The target is a DUF2283 domain-containing protein.

Target sequence: MKITYDPEVDILRIIFSNVPIEESDEEKPGVIFDYDQSGNVVGLEITDASQRMDNPRRVEYSINEKSSFL

Starting nanobody, numbered sequentially along the chain: QVQLQESGGGLVQPGGSLRLSCAASGFTSDFAIMSWVRQAPGEGREWVSDILDLVGATFYADSVKGRFTIARDNVKNTLYLLMDSLKSDDTAVYYCARHDFSTTSRPGSYDHWGQGTQVTVSS

In silico complex, binder last:
Amino acid sequence: MKITYDPEVDILRIIFSNVPIEESDEEKPGVIFDYDQSGNVVGLEITDASQRMDNPRRVEYSINEKSSFL
Amino acid sequence: QVQLQESGGGLVQPGGSLRLSCAASGFTSDFAIMSWVRQAPGEGREWVSDILDLVGATFYADSVKGRFTIARDNVKNTLYLLMDSLKSDDTAVYYCARHDFSTTSRPGSYDHWGQGTQVTVSS
């Protein structure tokens, strides 16, 4: 998974997979979903990211609780 | 499996405040959108707010911007909706919903719904 932030356009991009993008759609205002041929989400783009997050230049996450991976 | 349970609804005066909670259980991936959706009597469902769990990005309907705040407590696995400056138009059943975008379903459909909690704003 890759996360990139472009401060010139204020877009945070999340890339889940390098599978070619078949279709992109702004399903919700400010969120563009990238899909493969099977309809799986392979990427996200968040527009105006500085207005929707505390700091798009520093994304922080913690793994404090076990999840079901199976 | 994911289960969602709302609480915190009630009767409040115009201009008042209320905090809704949604307890999530069943632990799923972080690849999800958590949402609040409301339904007034005799109306369709109206999207209120989203949070994209992975990065904590928040989104609001124009009708609630500046008055409502969506937040998540990752330790308690709880989603909140902090409602300020409540109006009679905010009277509705409020649902917590989750869309897991690691599945093949598209955004705009929700994989899991709570039971709803009633919010009534009246003088």
């Amino acid at each position: 998974m890759k996360i990139t932030y472009d401060p010139e356009v204020d877009i945070l991009r999340i890339i889940f997979s390098n599978v070619p993008i078949e279709e992109s759609d702004e399903e919700k205002p400010g969120v563009i979903f990238d899909y493969d041929q099977s309809g799986n989400v392979v990427g996200l783009e968040i527009t105006d990211a500085s207005q929707r997050m505390d700091n798009p230049r520093r994304v922080e996450y913690s793994i404090n609780e076990k999840s079901s991976f199976l | 499996q994911v289960q969602l349970q709302e609480s915190g609804g009630g009767l409040v005066q115009p201009g008042g405040s209320l905090r809704l909670s949604c307890a999530a259980s069943g632990f799923t991936s972080d690849f999800a959108i958590m949402s609040w959706v409301r339904q007034a009597p005799g109306e369709g469902r109206e999207w209120v707010s989203d949070i994209l769990d992975l990065v904590g990005a928040t989104f609001y309907a124009d009708s609630v911007k500046g008055r409502f705040t969506i937040a998540r407590d990752n330790v308690k696995n709880t989603l909140y909706l902090l409602m300020d400056s409540l109006k009679s138009d905010d009277t509705a059943v409020y649902y917590c919903a989750r869309h897991d975008f690691s599945t093949t379903s598209r955004p705009g459909s929700y994989d899991h719904w709570g039971q709803g909690t009633q919010v009534t704003v009246s003088s």

However plausible they look, all structures and binding effects here are computed predictions, not measurements.

Q: The binder's T104, in CDR3, only grazes the target's G39 and N40. Does the mutation T104K help or hurt predicted binding?

A: Neither, so the starting design remains the current lead. The lysine just brushes the target's N40, and probably sits too far out to matter.

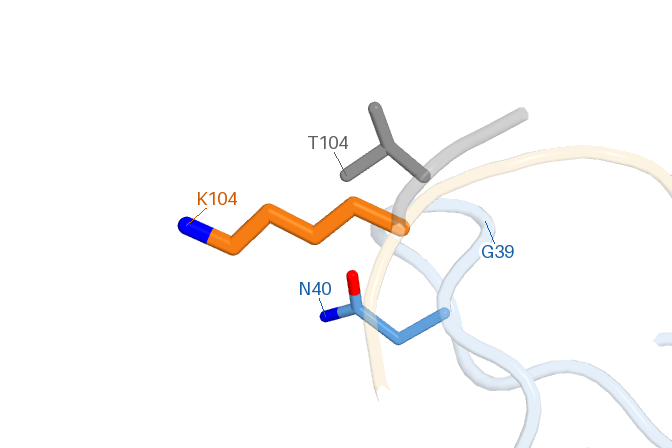
T104K beside target G39 and N40, with the old side chain in gray, the new one in orange and target residues in blue. Each close-up shows one of several predicted models, with close polar atoms joined by dashes; the description keeps to bonds found in a majority of the models.

Q: The binder's P107, also in CDR3, rests against the target's E27 and F33. True or false: the P107G variant is predicted to outperform the current lead.

A: True, and it becomes the current lead. Glycine only skims the target's E27 and Y35. The binder's H99 now packs against target F33, while salt bridges from binder D50 to target K28 and binder R106 to target E27 disappear. Removing the rigid proline may let the loop settle more comfortably.

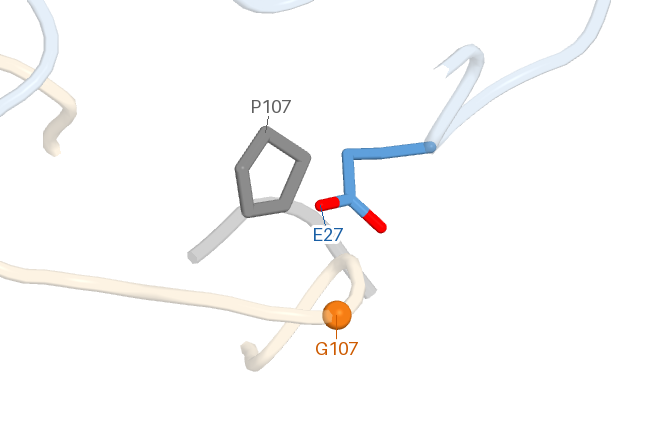
P107G near target E27, with the old binder overlaid on the new pose.

Q: The binder's I33 in CDR1 contacts target K28 and F33, and its L54 in CDR2 contacts target M1, I14, F16 and Y61. In your opinion, do I33A and L54I together push modelled affinity up or down?

A: Down. Alanine makes no lasting contact, and isoleucine keeps only target M1 and Y61. The binder's D50 regains its salt bridge, but its L52 leaves target L44. Lost hydrophobic packing is a likely cause, though neither mutation is tested alone.

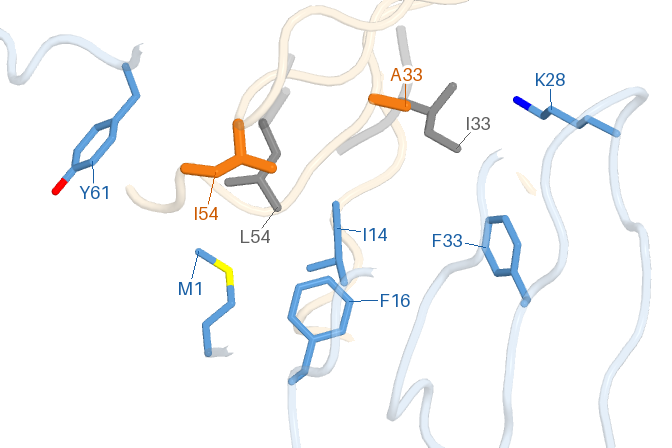
L54I and I33A with target M1, I14, F16, K28, F33 and Y61.

Q: The binder's T58 in CDR2 pairs backbone to backbone with target R52 and makes a further hydrogen bond to that residue's backbone. Can T58I be regarded as beneficial for engaging the target?

A: No, it is predicted to be detrimental. The backbone pairing survives, but the additional bond goes, presumably because isoleucine lacks threonine's hydroxyl. New packing of binder F31 against target M1 and Y61 does not make up for it.

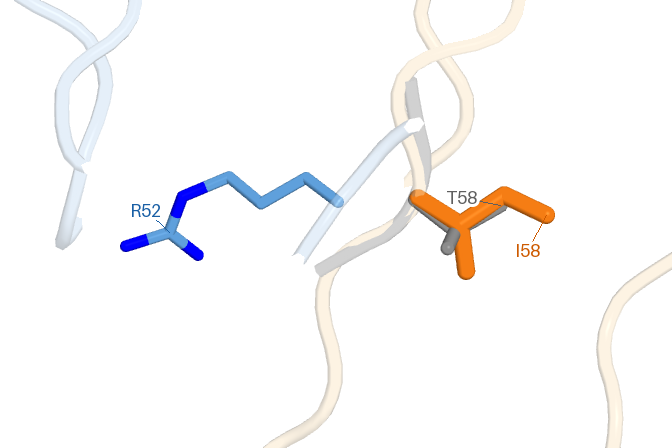
T58I beside target R52.

Q: The binder's R106 in CDR3 forms a salt bridge with target E23 and lies against target Y35. Any binding penalty from R106P?

A: Yes, a predicted penalty. Proline hardly reaches target Y35 and cannot form the bridge, which probably explains much of the loss. Packing of binder W47 against target P29 and binder F59 against target I46 also goes.

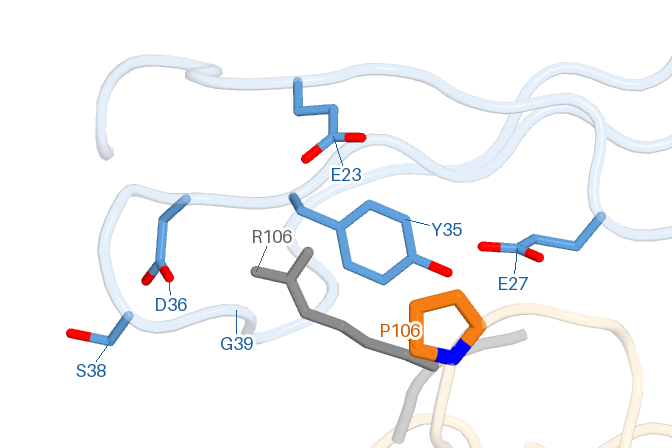
R106P with target E23, E27, Y35 and nearby residues.

Q: This round combines F31H, L54I, G107A and G108H. The binder's F31 in CDR1 contacts target F16, its L54 contacts target M1, I14, F16 and Y61, and the two CDR3 glycines between them brush target E27, K28 and Y35. Does the set help or hurt?

A: It helps predicted binding, and all four mutations enter the current lead. The binder's H31 keeps target F16, its I54 gives up only target I14, and its A107 and H108 make no stable contact. Elsewhere, binder D30 gains a hydrogen bond to target Y61, and binder A24 and M34 meet the target's terminal L70. This wider interface may explain the gain, but the round cannot credit any one mutation.

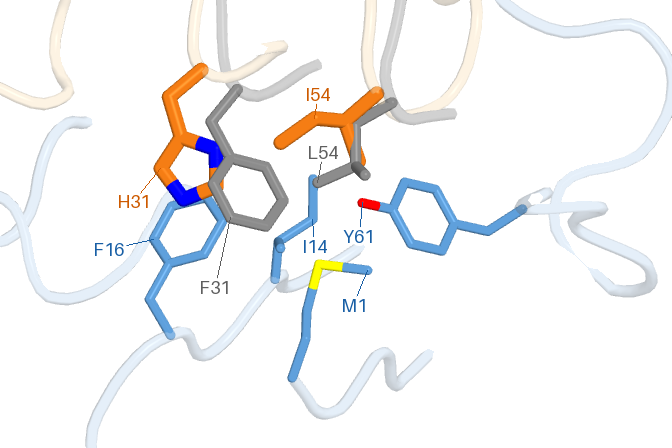
L54I and F31H with target M1, I14, F16 and Y61.

Q: The binder's D30 hydrogen-bonds to target Y61, and its R98 to the backbone of target L70. Its I33 contacts target K28 and F33, and its F59 covers target G30, V31, I46 and R52. True or false: a variant with D30L, I33D, F59Y and R98N would beat the current lead.

A: False, it is predicted to fall far short, and no reliable bound arrangement emerges. Lost hydrogen bonds or a charge placed against the target's F33 could be responsible, but the four effects cannot be separated.

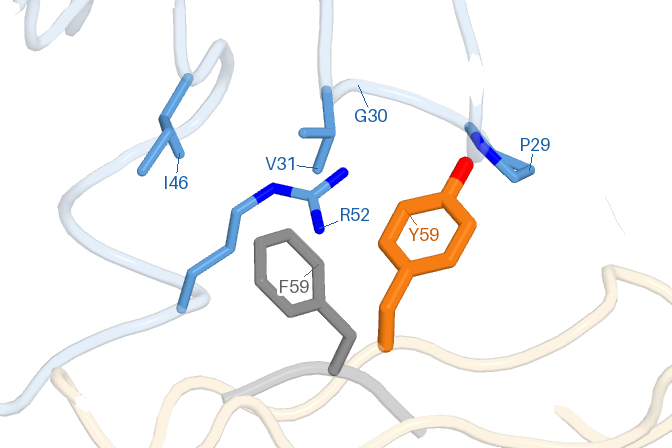
F59Y with target P29, G30, V31, I46 and R52.

Q: The binder's H31 sits against target F16. Would you expect H31F to move affinity up or down?

A: Down, and sharply, in the prediction. Phenylalanine still meets target F16, but binder D30 loses its hydrogen bond to target Y61, and binder N77 leaves target F69. This reversal isolates histidine's value in this design. Its smaller, more polar ring may let the surrounding loop sit better.

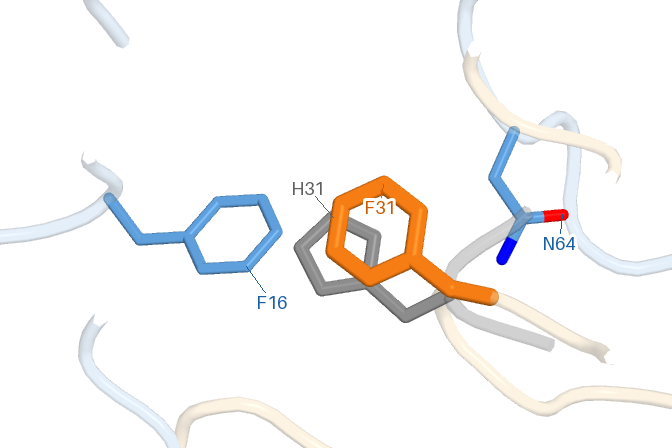
H31F with target F16 and N64.

Q: The binder's H108 has no persistent contact with the target. Is H108G beneficial for binding?

A: No, the computed effect is harmful. Glycine grazes target K28, while binder H99 loses target F33 and binder N77 loses target F69. The histidine's own contacts do not explain this, so an indirect change in loop shape is possible.

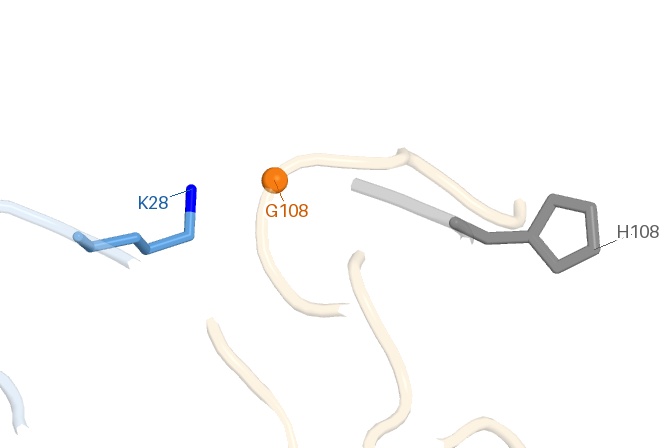
H108G near target K28, with the old binder overlaid on the new pose.

Q: The binder's I54 touches target M1, F16 and Y61, and its F101 in CDR3 nestles among target F16, F33, V41 and L44. Is there a binding cost to I54W with F101M?

A: Yes, a large predicted one. Tryptophan gains target I14 and L44 but leaves Y61, and methionine misses target F16. The binder's A24 and M34 lose target L70, and its D30 loses the bond to target Y61. Added bulk may shift the binder, and losing the phenylalanine ring may contribute too.

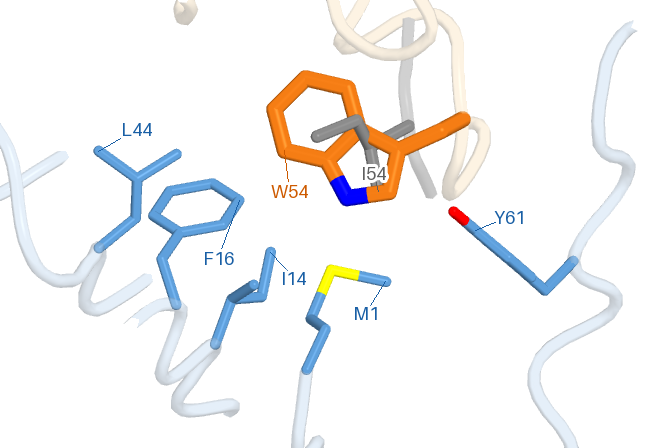
I54W with target M1, I14, F16, L44 and Y61.

Q: The binder's T28 in CDR1 lightly touches target S67 and F69. Its R106 now bridges to target E23 and E27 and leans on target Y35. Do T28I and R106L together help or hurt?

A: They hurt modelled binding. Neither new residue holds a contact, and binder A24, M34 and R72 all part from target L70. Losing the positive charge beside two glutamates is a plausible cause, in line with R106P, although T28I may share the blame.

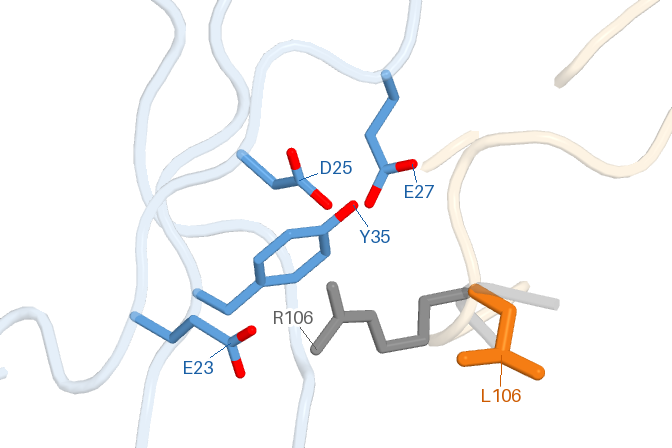
R106L with target E23, D25, E27 and Y35.

Q: The binder's F27 in CDR1 makes a backbone-to-backbone hydrogen bond with target F69. True or false: F27V would bind better than the current lead.

A: False, it is expected to underperform. Valine only brushes target S67, S68 and F69, the backbone bond is gone, and binder A24 and R98 lose target L70. The phenylalanine may hold CDR1 in a shape that receives the target's tail.

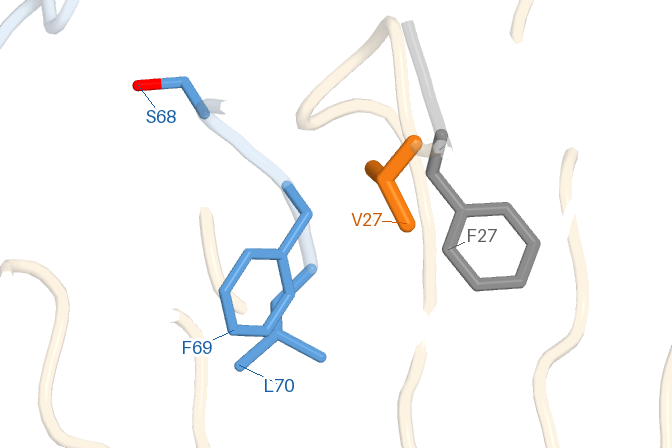
F27V with target S68, F69 and L70.

Q: F27Y keeps an aromatic ring at that same binder position, whose backbone pairs with target F69. What is your view: does predicted affinity go up or down?

A: Down. Tyrosine merely grazes target S67. The backbone bond disappears, as do the contacts of binder A24 and M34 with target L70 and the bond from binder D30 to target Y61, although binder D50 gains a salt bridge to target K28. A ring alone seems insufficient, and the added hydroxyl may disturb the loop.

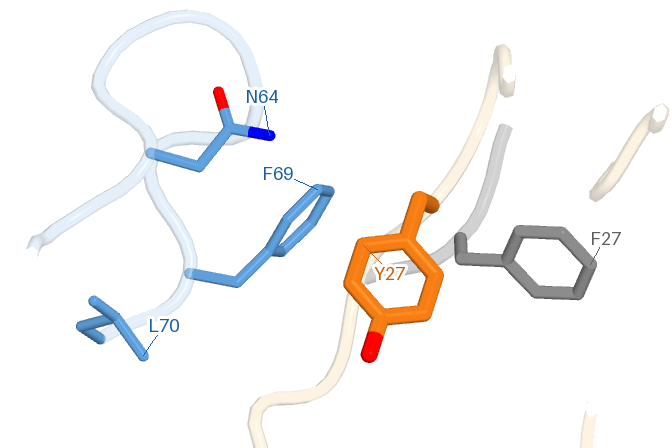
F27Y with target N64, F69 and L70.

Q: Neither A107 nor H108 in the binder keeps steady contact with the target. Can A107G with H108G be counted as beneficial?

A: Yes, predicted binding improves, and this variant becomes the current lead. The binder's G107 skims target E27 and Y35, while its G108 backbone and its H99 both hydrogen-bond to target K28. Binder N77 also bonds to the backbone of target L70. Since H108G alone is unfavorable, A107G makes the difference here, perhaps because paired glycines let the loop turn toward the lysine.

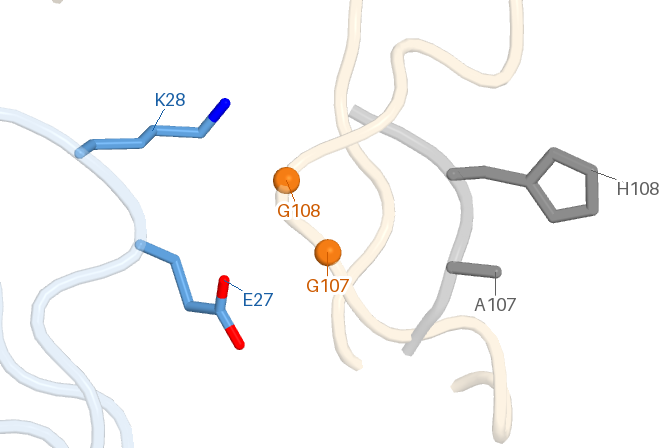
A107G and H108G with target E27 and K28.

Q: The binder's I54 contacts target M1, F16 and Y61, and its T58 hydrogen-bonds to the backbone of target R52. Any penalty from I54F with T58D?

A: Yes, a heavy one is predicted. Phenylalanine touches target I14 and F16 but abandons M1 and Y61, and aspartate keeps only the backbone-to-backbone bond. Binder A24 and M34 lose target L70, and binder D30 loses its bond to target Y61. The pattern echoes both the I54W round and T58I, so either mutation could contribute.

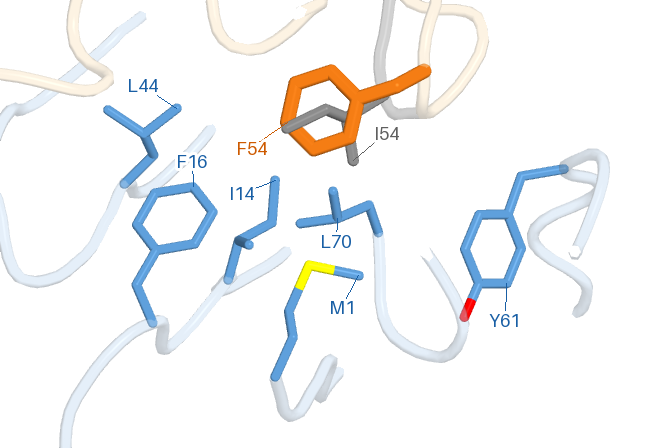
I54F with target M1, I14, F16, L44, Y61 and L70.

Q: The binder's S29 in CDR1 makes only glancing contact with target F69 and L70. Does S29I help or hurt?

A: It hurts predicted binding severely. The complex cannot be modelled with confidence, so there are no new contacts to read. A larger, branched side chain may crowd the target's tail or distort CDR1.

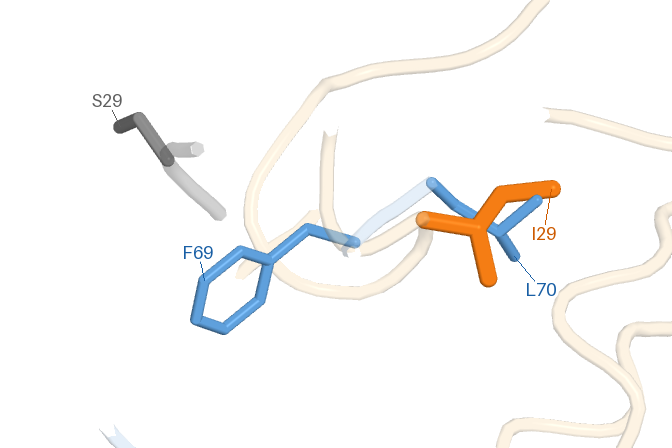
S29I near target F69 and L70, with the variant overlaid on the earlier design's pose.

Q: The binder's I33 lies against target K28 and F33. True or false: I33R would outperform the current lead.

A: False, it is predicted to do far worse, with no trustworthy placement on the target. Arginine probably brings a positive charge too near the lysine, at a spot that seems to suit a compact hydrophobic group. The losing combinations containing I33A and I33D fit that reading.

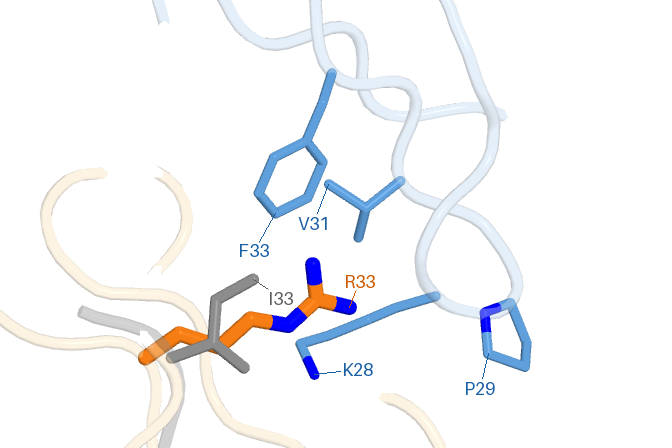
I33R near target K28, P29, V31 and F33, with the variant overlaid on the earlier design's pose.

Q: The binder's S29 brushes the target's tail, its D30 contacts target Y61 and F69, its R98 holds target L70, and its R106 engages target E23 and Y35. Is the combination of S29F, D30I, R98Y and R106K beneficial?

A: No, it is strongly detrimental in the prediction, and the binding geometry is left uncertain. Lysine preserves the charge, so suspicion falls more naturally on the three mutations near the tail, but none is isolated.

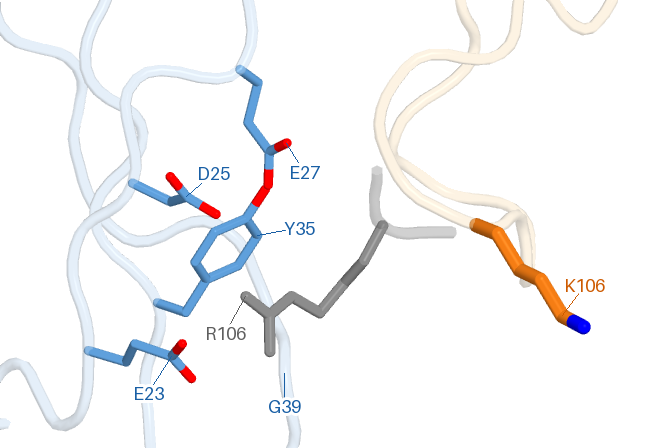
R106K near target E23, D25, E27, Y35 and G39, with the variant overlaid on the earlier design's pose.

Q: The binder's F59 covers target G30, V31, I46 and R52, and its F101 sits among target F16, F33, V41 and L44. Do F59Y and F101Y together carry a binding penalty?

A: Yes, a steep computed penalty, and no dependable complex emerges. Each mutation adds a hydroxyl to largely nonpolar surroundings, where it may clash or lack a hydrogen-bond partner. Either or both could be responsible.

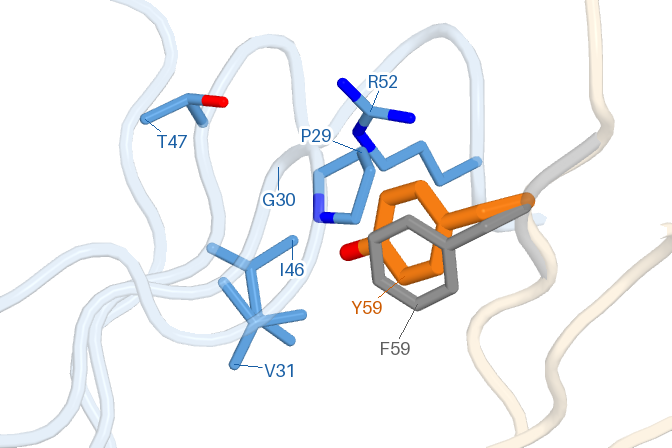
F59Y near target G30, V31, I46, R52 and their neighbors, with the variant overlaid on the earlier design's pose.

The best design overall is the lead from the round pairing A107G with H108G. It differs from the start by F31H, L54I and P107G and ranks far above it in predicted binding, with moderate confidence in the modelled interface.

Its sequence: QVQLQESGGGLVQPGGSLRLSCAASGFTSDHAIMSWVRQAPGEGREWVSDILDIVGATFYADSVKGRFTIARDNVKNTLYLLMDSLKSDDTAVYYCARHDFSTTSRGGSYDHWGQGTQVTVSS

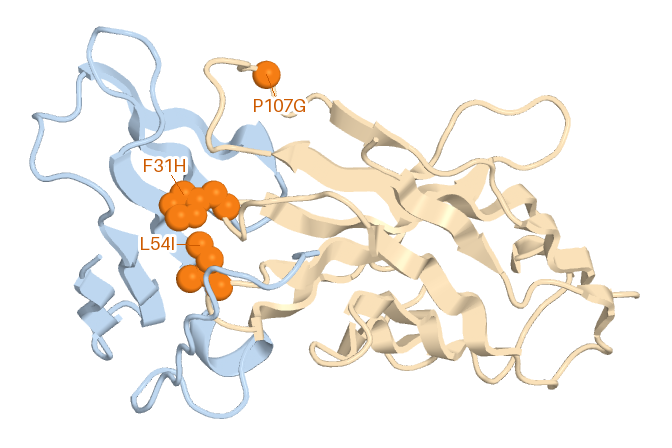
The whole final complex, with the target in pale blue, the binder in pale orange and side chains that differ from the start as orange spheres.

For this target, the predictions favor a closely fitted hydrophobic center. The binder's I33 and F101 cover the region around target F33, its L52 and F59 meet target I46, and its I54 and V55 extend across target M1, I14, F16 and M53. Beside target F16, histidine is preferred to phenylalanine at binder position 31.

Around that center, they favor specific polar contacts: binder T58 to the backbone of target R52, binder R106 to target E23, and binder D30 to target Y61. Glycines at both binder positions 107 and 108 appear to help CDR3 reach target K28. The target's tail, S68 to L70, is held by CDR1 together with binder A24, R72, N77 and R98, an arrangement that does best with phenylalanine at binder position 27 and a small serine at 29.

The predictions argue against putting a charge at binder position 33, enlarging 29, or replacing the binder's F27, T58 or R106. On the weaker evidence of combined mutations, they also disfavor large aromatic residues at binder position 54 and tyrosine at 59 or 101.